The target is the SsrA-binding protein of Maricaulis maris.

Target sequence: MSKPKSETAPVAVNRRARFDYEIEETFEAGLMLMGSEVKSLREGRANIAESYVSAEREGLWLINADIPPYGPANRFNHEPKRHRKLLLKAKEIARLTGASTQQGRTIVALRLYFNGRGLAKLQIGLATGKKTVDKRQTIKDREWNKQKSRLMKNYG

Starting minibinder sequence: QSIYESPDYQLREFVAYVEKEGLSNEEARRQSEEFIDYAADGMSEEQRRYLERKIEEYLRARQ

This is the structural model for those sequences.
């Protein structure tokens, strides 16, 4: 009689990512975190809205994610926007690294959460920029509607 | 085999990260467990045990 895992609310969500990108495929990554970062995440404190994932020779890294200092601050706190190494399987690293070199593709951070084992995880997505075709169609429709309006006025 | 499935390669990656970020031994030990779970995917049991042993040797040498 196992129950479905209770998924708590994510710690952070990148709401703009799904507006700005078409997400082709998602992956769950681990993060190499300092203890003070885990404690701040447990307090529900993180911001990934301005973050991105960079493919480097050492692997994939979460850049510009803000994890505030943990309140009992001392020398053992972290830098809030330090670069954080992501943990992924070897095949996933190869796929994402290869795909990220393709024009128009990027890797975005989508959600930061704790899994059922209590480990911090980041959902990332292989993404392309949205709506280039839709933007062209919208411009054509607007121009056509303007042209129709002029023609109707001239005929009267 | 893929270089990413090499235990020696994965050991170097773990050590480089710990030293670059200046993790305490406690932090490094905690993170080694999750690191091995990801890195050892696709390794044989013998390769996984080797990686675990080398990481443990590294962590003990840092103390």
């Amino acid at each position: 009689m196992s129950k479905p895992k209770s998924e708590t609310a994510p710690v952070a969500v990148n709401r703009r990512a799904r507006f700005d990108y078409e997400i082709e495929e998602t992956f769950e990554a681990g993060l190499m975190l300092m203890g003070s970062e885990v404690k701040s995440l447990r307090e529900g404190r993180a911001n990934i809205a301005e973050s991105y994932v960079s493919a480097e020779r050492e692997g994939l890294w979460l850049i510009n994610a803000d994890i505030p200092p943990y309140g009992p601050a001392n020398r053992f706190n972290h830098e809030p926007k330090r670069h954080r190494k992501l943990l992924l399987k070897a095949k996933e690293i190869a796929r994402l690294t290869g795909a990220s070199t393709q024009q128009g593709r990027t890797i975005v951070a989508l959600r930061l959460y704790f899994n059922g084992r209590g480990l911090a995880k980041l959902q990332i997505g292989l993404a392309t920029g949205k709506k280039t075709v839709d933007k062209r169609q919208t411009i054509k429709d607007r121009e056509w509607n303007k042209q129709k309006s002029r023609l109707m006025k001239n005929y009267g | 085999q893929s270089i990413y499935e090499s235990p020696d390669y994965q050991l170097r990656e773990f050590v480089a990260y710990v030293e670059k970020e200046g993790l305490s031994n406690e932090e490094a030990r905690r993170q080694s467990e999750e690191f091995i779970d990801y890195a050892a995917d696709g390794m044989s049991e013998e390769q996984r045990r080797y990686l675990e042993r080398k990481i443990e040797e590294y962590l003990r040498a840092r103390q």

Every structure here is a computed model, and every binding outcome is a prediction drawn from such models rather than a measurement.

## Mutant 1

Problem: What does Q31L, in the binder's second helix, do to the starting design?

Solution: It is computed to be neutral, so the start remains the incumbent, the best design so far. Glutamine packs against target M32 and L33 and hydrogen-bonds to the L33 backbone, whereas leucine only grazes target L87. The binder shifts, and new contacts from its Q1 to target A90 and A94 may compensate.

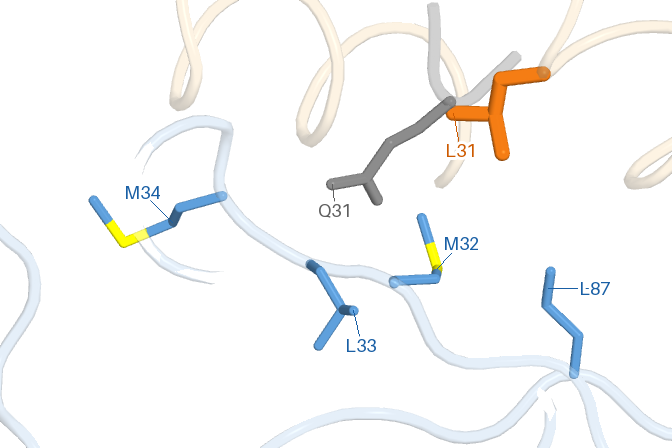
Q31L beside target M32, L33, M34 and L87, with the old side chain gray, the new one orange and target residues blue. Here and below, any dashes link polar atoms that lie close in one sampled model; only those that persist from model to model count as bonds in the text.

## Mutant 2

Problem: How does leucine's isomer fare, in Q31I?

Solution: Q31I is predicted to boost binding and joins the incumbent. Isoleucine keeps the packing against target M32, while binder R30 takes over the hydrogen bond to the target's L33 backbone. Preserving both interactions with a shorter side chain may explain the gain.

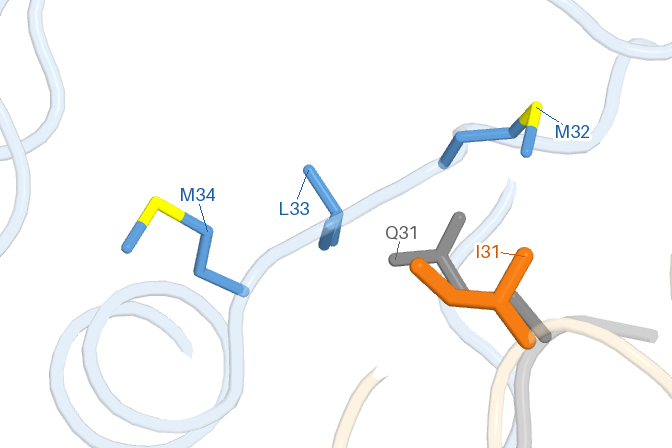
Q31I with target M32, L33 and M34.

## Mutant 3

Problem: What follows from R30N, next door on the binder?

Solution: The mutation is computed to be unfavorable. Asparagine, probably too short to reach, loses arginine's bond to the target's L33 backbone, and the binder sits differently.

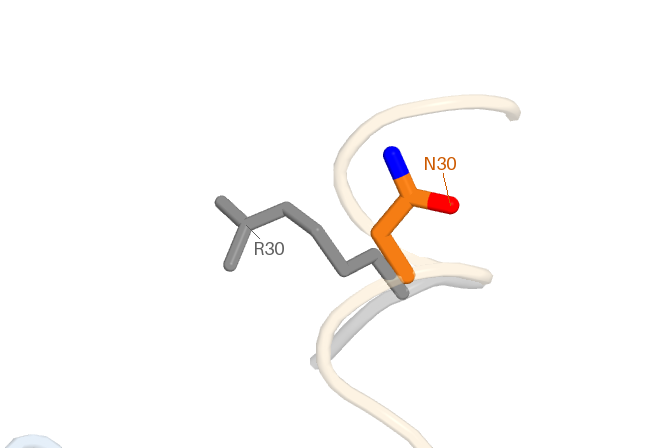
R30N, with the old binder overlaid on the new pose.

## Mutant 4

Problem: How does Y17A+K20R, in the binder's first helix, compare with the incumbent?

Solution: The pair is predicted to boost binding greatly, and both mutations are kept. Alanine gives up tyrosine's hydrogen bonds to target R82 and the M32 backbone but still rests against M32, W61 and K85. Where lysine had no lasting contact, arginine forms a salt bridge with target E56, lies against W61 and hydrogen-bonds to H83. Less bulk may let the helix settle closer, but this mutant cannot apportion the credit.

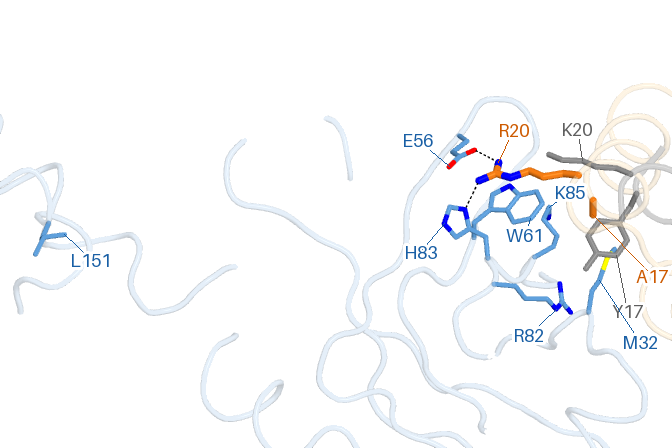
Y17A+K20R with target M32, E56, W61, R82, H83 and K85.

## Mutant 5

Problem: What comes of E21H+F35I, one mutation in each binder helix?

Solution: Together they are computed to be strongly unfavorable. Histidine replaces glutamate's salt bridge to target R82 with a hydrogen bond and packing, and leaves W61 and H83. Isoleucine, like phenylalanine, touches target M32 and L87. The contacts cast more suspicion on E21H, though either mutation could be responsible.

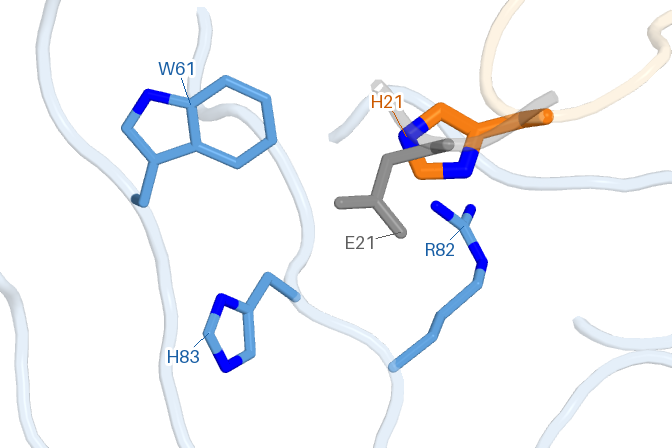
E21H with target W61, R82 and H83.

## Mutant 6

Problem: E13M removes a charge from the binder's first helix. What is the effect?

Solution: Predicted binding is about unchanged, and the incumbent stays. Glutamate lies against target E58, G59 and K85, forming a salt bridge with the last. Methionine touches target E58 and I93 and hydrogen-bonds to K85 through its own backbone, apparently an even trade.

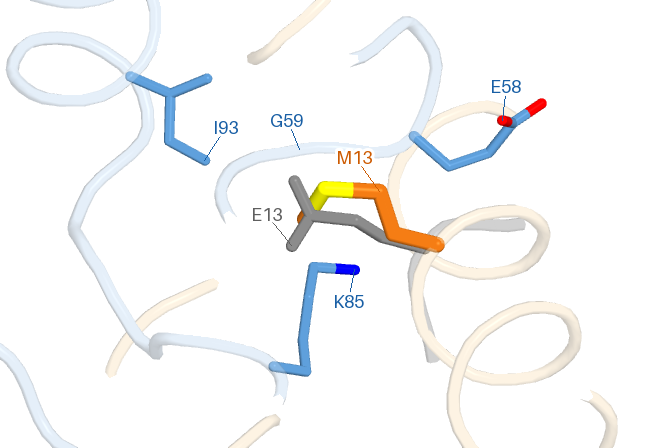
E13M with target E58, G59, K85 and I93.

## Mutant 7

Problem: How does R20V+D41E, altering the binder's first helix and a loop, perform?

Solution: It is predicted to diminish binding sharply. In the incumbent, R20 engages target E56, W61 and H83, and binder D41 leans on target K89. The mutant cannot be placed reliably, so contacts cannot show which mutation is costly.

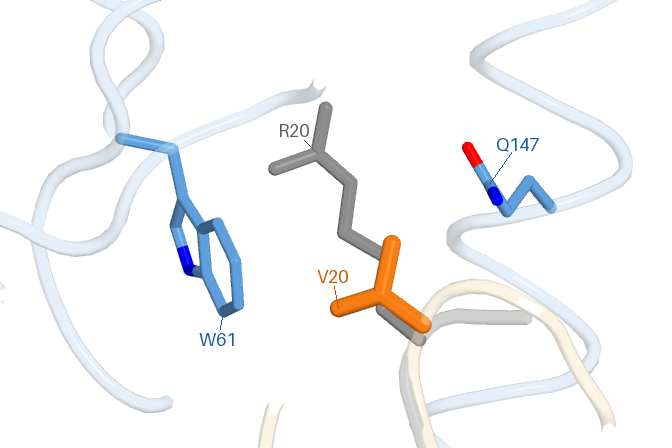
R20V with target W61 and Q147, the old binder overlaid on the new pose.

## Mutant 8

Problem: What if only that loop changes, through D41W?

Solution: This is computed to be highly unfavorable, leaving the binder's placement uncertain. A bulky, uncharged ring may be a poor substitute for a small acid beside the target's positive K89.

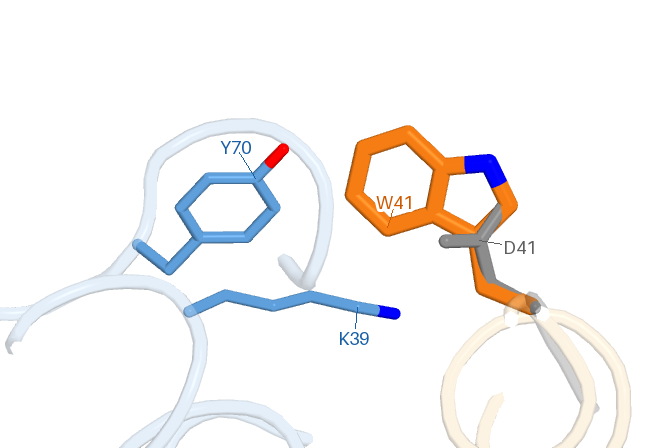
D41W with target K39 and Y70, the old binder overlaid on the new pose.

## Mutant 9

Problem: Y38W exchanges aromatic residues in the binder's second helix. What results?

Solution: The exchange is predicted to diminish binding greatly. Tryptophan retains packing with target G30, L87 and L88 and adds A29 and K89, but tyrosine's hydrogen bonds to target K121 and the G30 backbone disappear. Broader packing seemingly cannot replace the hydroxyl.

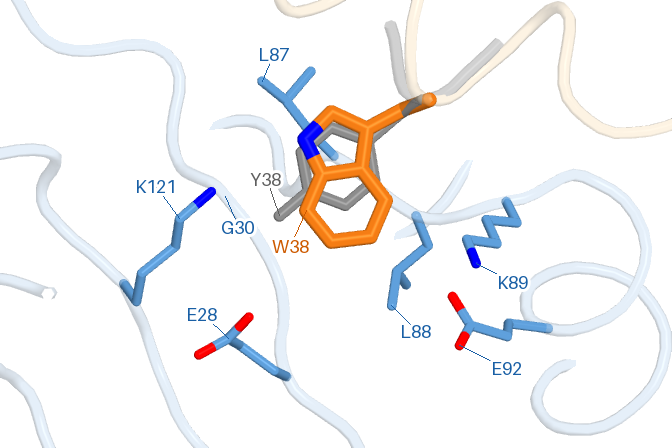
Y38W with target G30, L87, L88, K89 and K121.

## Mutant 10

Problem: What does reversing a first-helix charge with R20E do?

Solution: The reversal is computed to be strongly unfavorable. The salt bridge to target E56 is gone, and glutamate merely brushes W61 and H83. The target's acidic E56 and E58 probably repel it.

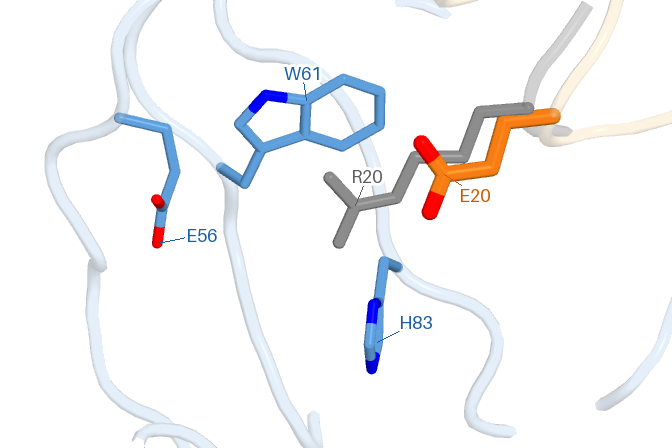
R20E with target E56, W61 and H83.

## Mutant 11

Problem: How does E21Y, one position along, fare?

Solution: It is predicted to diminish binding substantially. Tyrosine lies against target M32, W61 and R82 and hydrogen-bonds to the K85 backbone, but forfeits the R82 salt bridge. Binder Y9 and E13 also leave target G59, suggesting that the rigid ring disturbs the helix's seating.

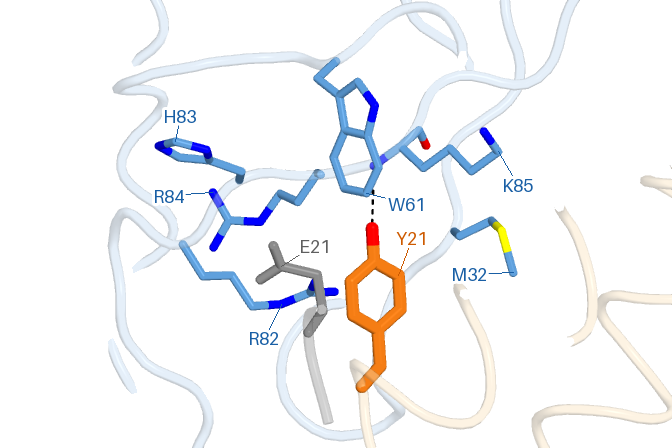
E21Y with target M32, W61, R82 and K85.

## Mutant 12

Problem: What happens with E13S in the same helix?

Solution: Serine is computed to be very unfavorable, and no dependable binding arrangement emerges. Since methionine is tolerated, this position probably needs length, more than charge, to reach the target around E58 and K85.

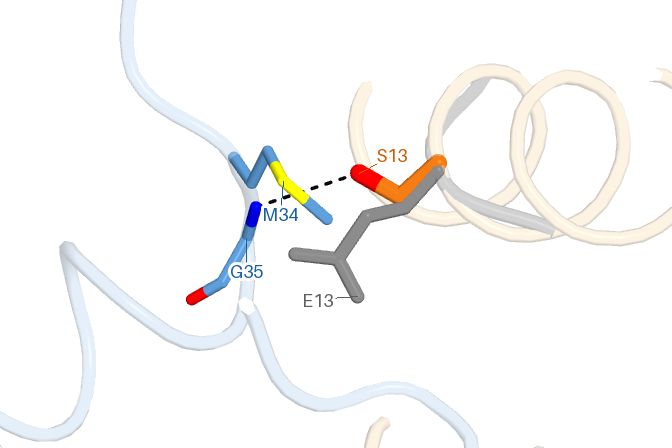
E13S with target M34 and G35, the old binder overlaid on the new pose.

## Mutant 13

Problem: What is the effect of S6D, in the binder's opening loop?

Solution: S6D is predicted to diminish binding sharply. Serine has no persistent target contact, and the mutant's placement is uncertain, so the contacts leave this result unexplained.

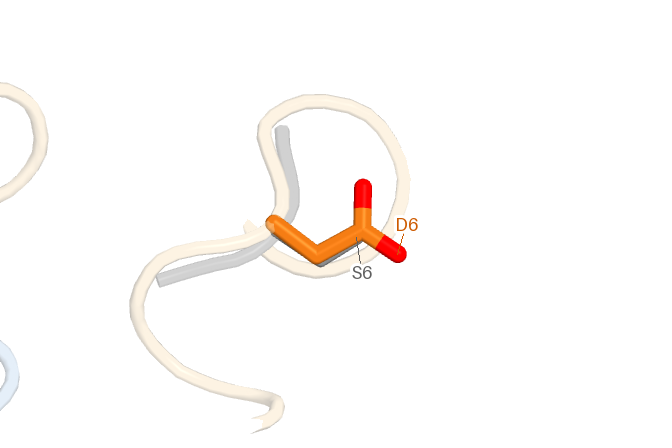
S6D in close-up, with no target residue near enough to draw.

## Mutant 14

Problem: I31N puts an amide in the binder's second helix. How does it compare?

Solution: It is computed to be favorable and enters the incumbent. Asparagine keeps isoleucine's contact with target M32 and hydrogen-bonds to the L33 backbone in place of binder R30. A compact residue that touches M32 seems to suit this spot: glutamine is longer, and leucine loses that contact.

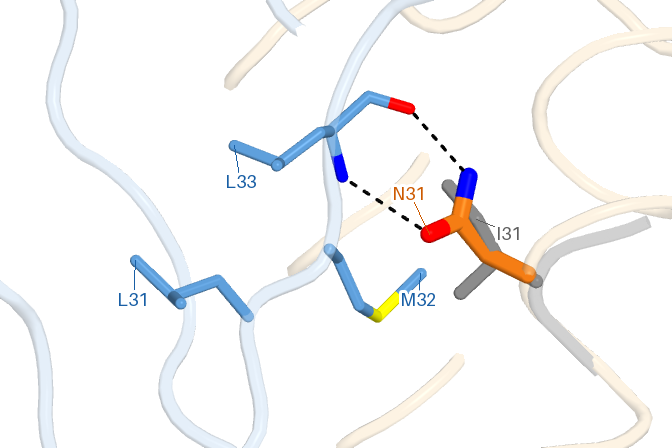
I31N with target L31, M32 and L33.

## Mutant 15

Problem: What does E21M do in the binder's first helix?

Solution: It is predicted to boost binding slightly and is carried forward. In this incumbent, glutamate touches target W61, R82 and H83 without a salt bridge. Methionine spreads across target M32, W61, R82, R84 and K85, and its backbone hydrogen-bonds to R82. Flexibility may let it fit where tyrosine fits poorly.

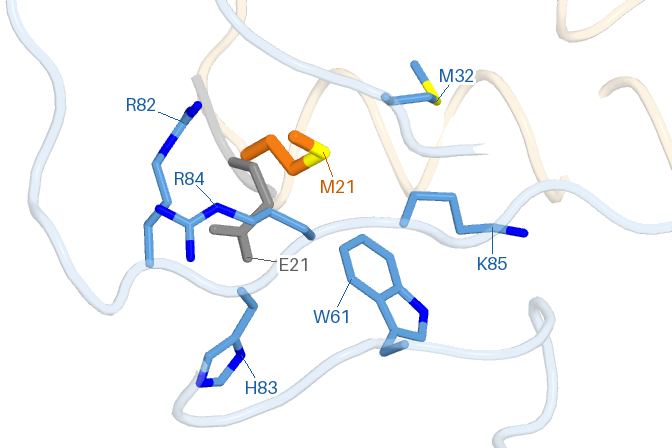
E21M with target M32, W61, R82, H83, R84 and K85.

## Mutant 16

Problem: How does a short acid do there, in M21D?

Solution: The change is computed to be roughly neutral, so methionine stays. Aspartate trades broad packing for a salt bridge with target R82, which may offset the loss. Binder R20 also loses its bridge to target E56 and picks up W144 and M152, complicating the comparison.

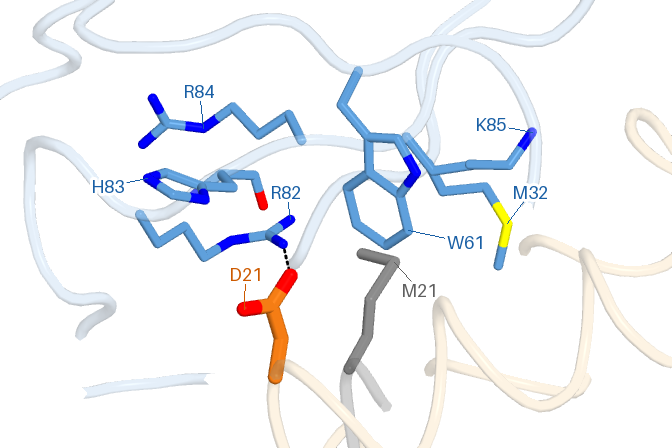
M21D with target M32, W61, R82 and K85.

## Mutant 17

Problem: What comes of Y9E, early in the binder's first helix?

Solution: Y9E is predicted to diminish binding. Tyrosine hydrogen-bonds to the target's G59 backbone, whereas glutamate finds no lasting partner, and binder E13 also leaves G59. A new salt bridge between binder D41 and target K89 apparently cannot compensate.

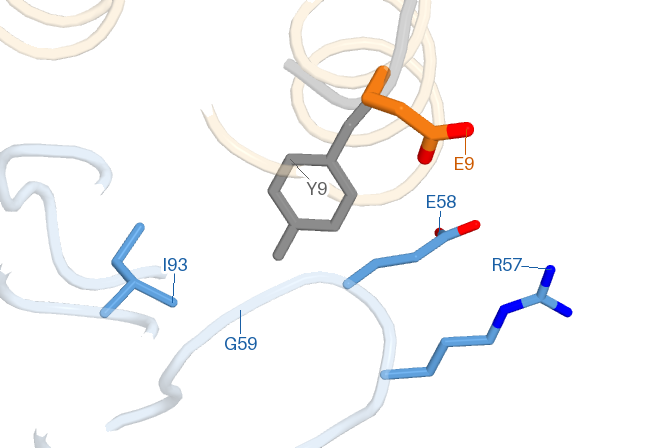
Y9E with target R57, E58, G59 and I93.

## Mutant 18

Problem: How does R20K, in the same helix, compare with the incumbent?

Solution: Predicted binding holds about level, and arginine is retained. Lysine still touches target W61, loses H83 and pairs with E58 instead of E56. Either positive residue seems adequate, hinting that Y17A drives the gain in mutant 4, although the background now differs.

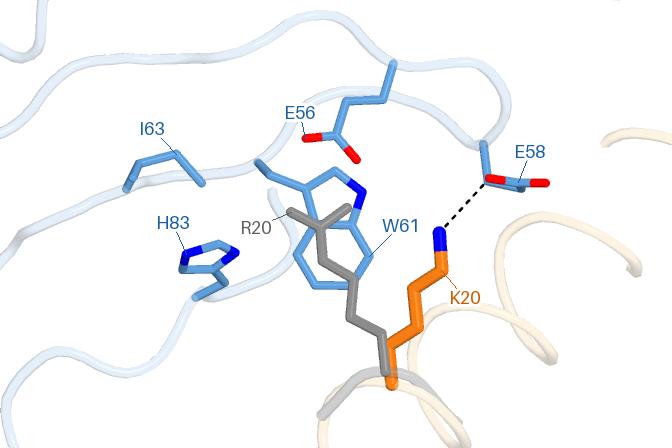
R20K with target E56, E58, W61 and H83.

## The best design

The best design overall is mutant 15, which differs from the start by Y17A+K20R+E21M+Q31N. Together these mutations are predicted to boost binding greatly, and the interface is modeled with confidence.

Final sequence: QSIYESPDYQLREFVAAVERMGLSNEEARRNSEEFIDYAADGMSEEQRRYLERKIEEYLRARQ

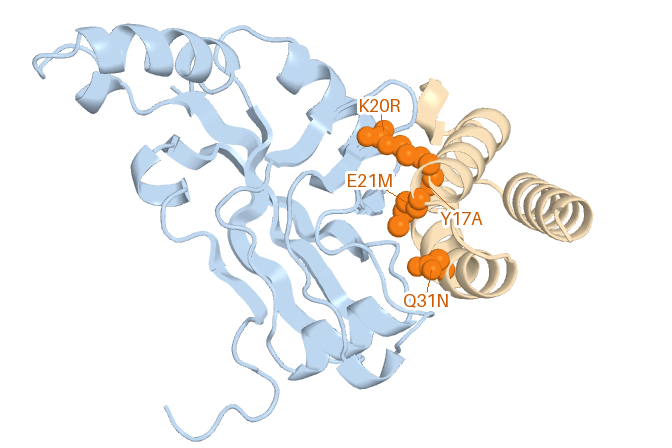
The final complex, with the target pale blue, the binder pale orange and side chains that differ from the start as orange spheres.

## What this target wants

On the binder's first helix, the predictions favor a small residue at 17, facing target M32, W61 and K85, together with arginine or lysine at 20 near target E56 and E58. They also favor tyrosine at 9, bonding to the target's G59 backbone, and a long side chain at 13. Binder position 21 accepts flexible methionine or an acid beside target R82.

On the second helix, they favor a compact residue at 31 against target M32, preferably asparagine, which also bonds to the L33 backbone. Tyrosine is preferred at binder position 38, where it combines packing with hydrogen bonds to target G30 and K121.

In the binder, the predictions argue against acids at 6, 9 and 20, serine at 13, tyrosine and possibly histidine at 21, and tryptophan at 38 or 41. Asparagine at 30 is also disfavored, at least alongside binder I31. Throughout, a well-fitting side chain with suitable polar partners appears to count for more than added bulk.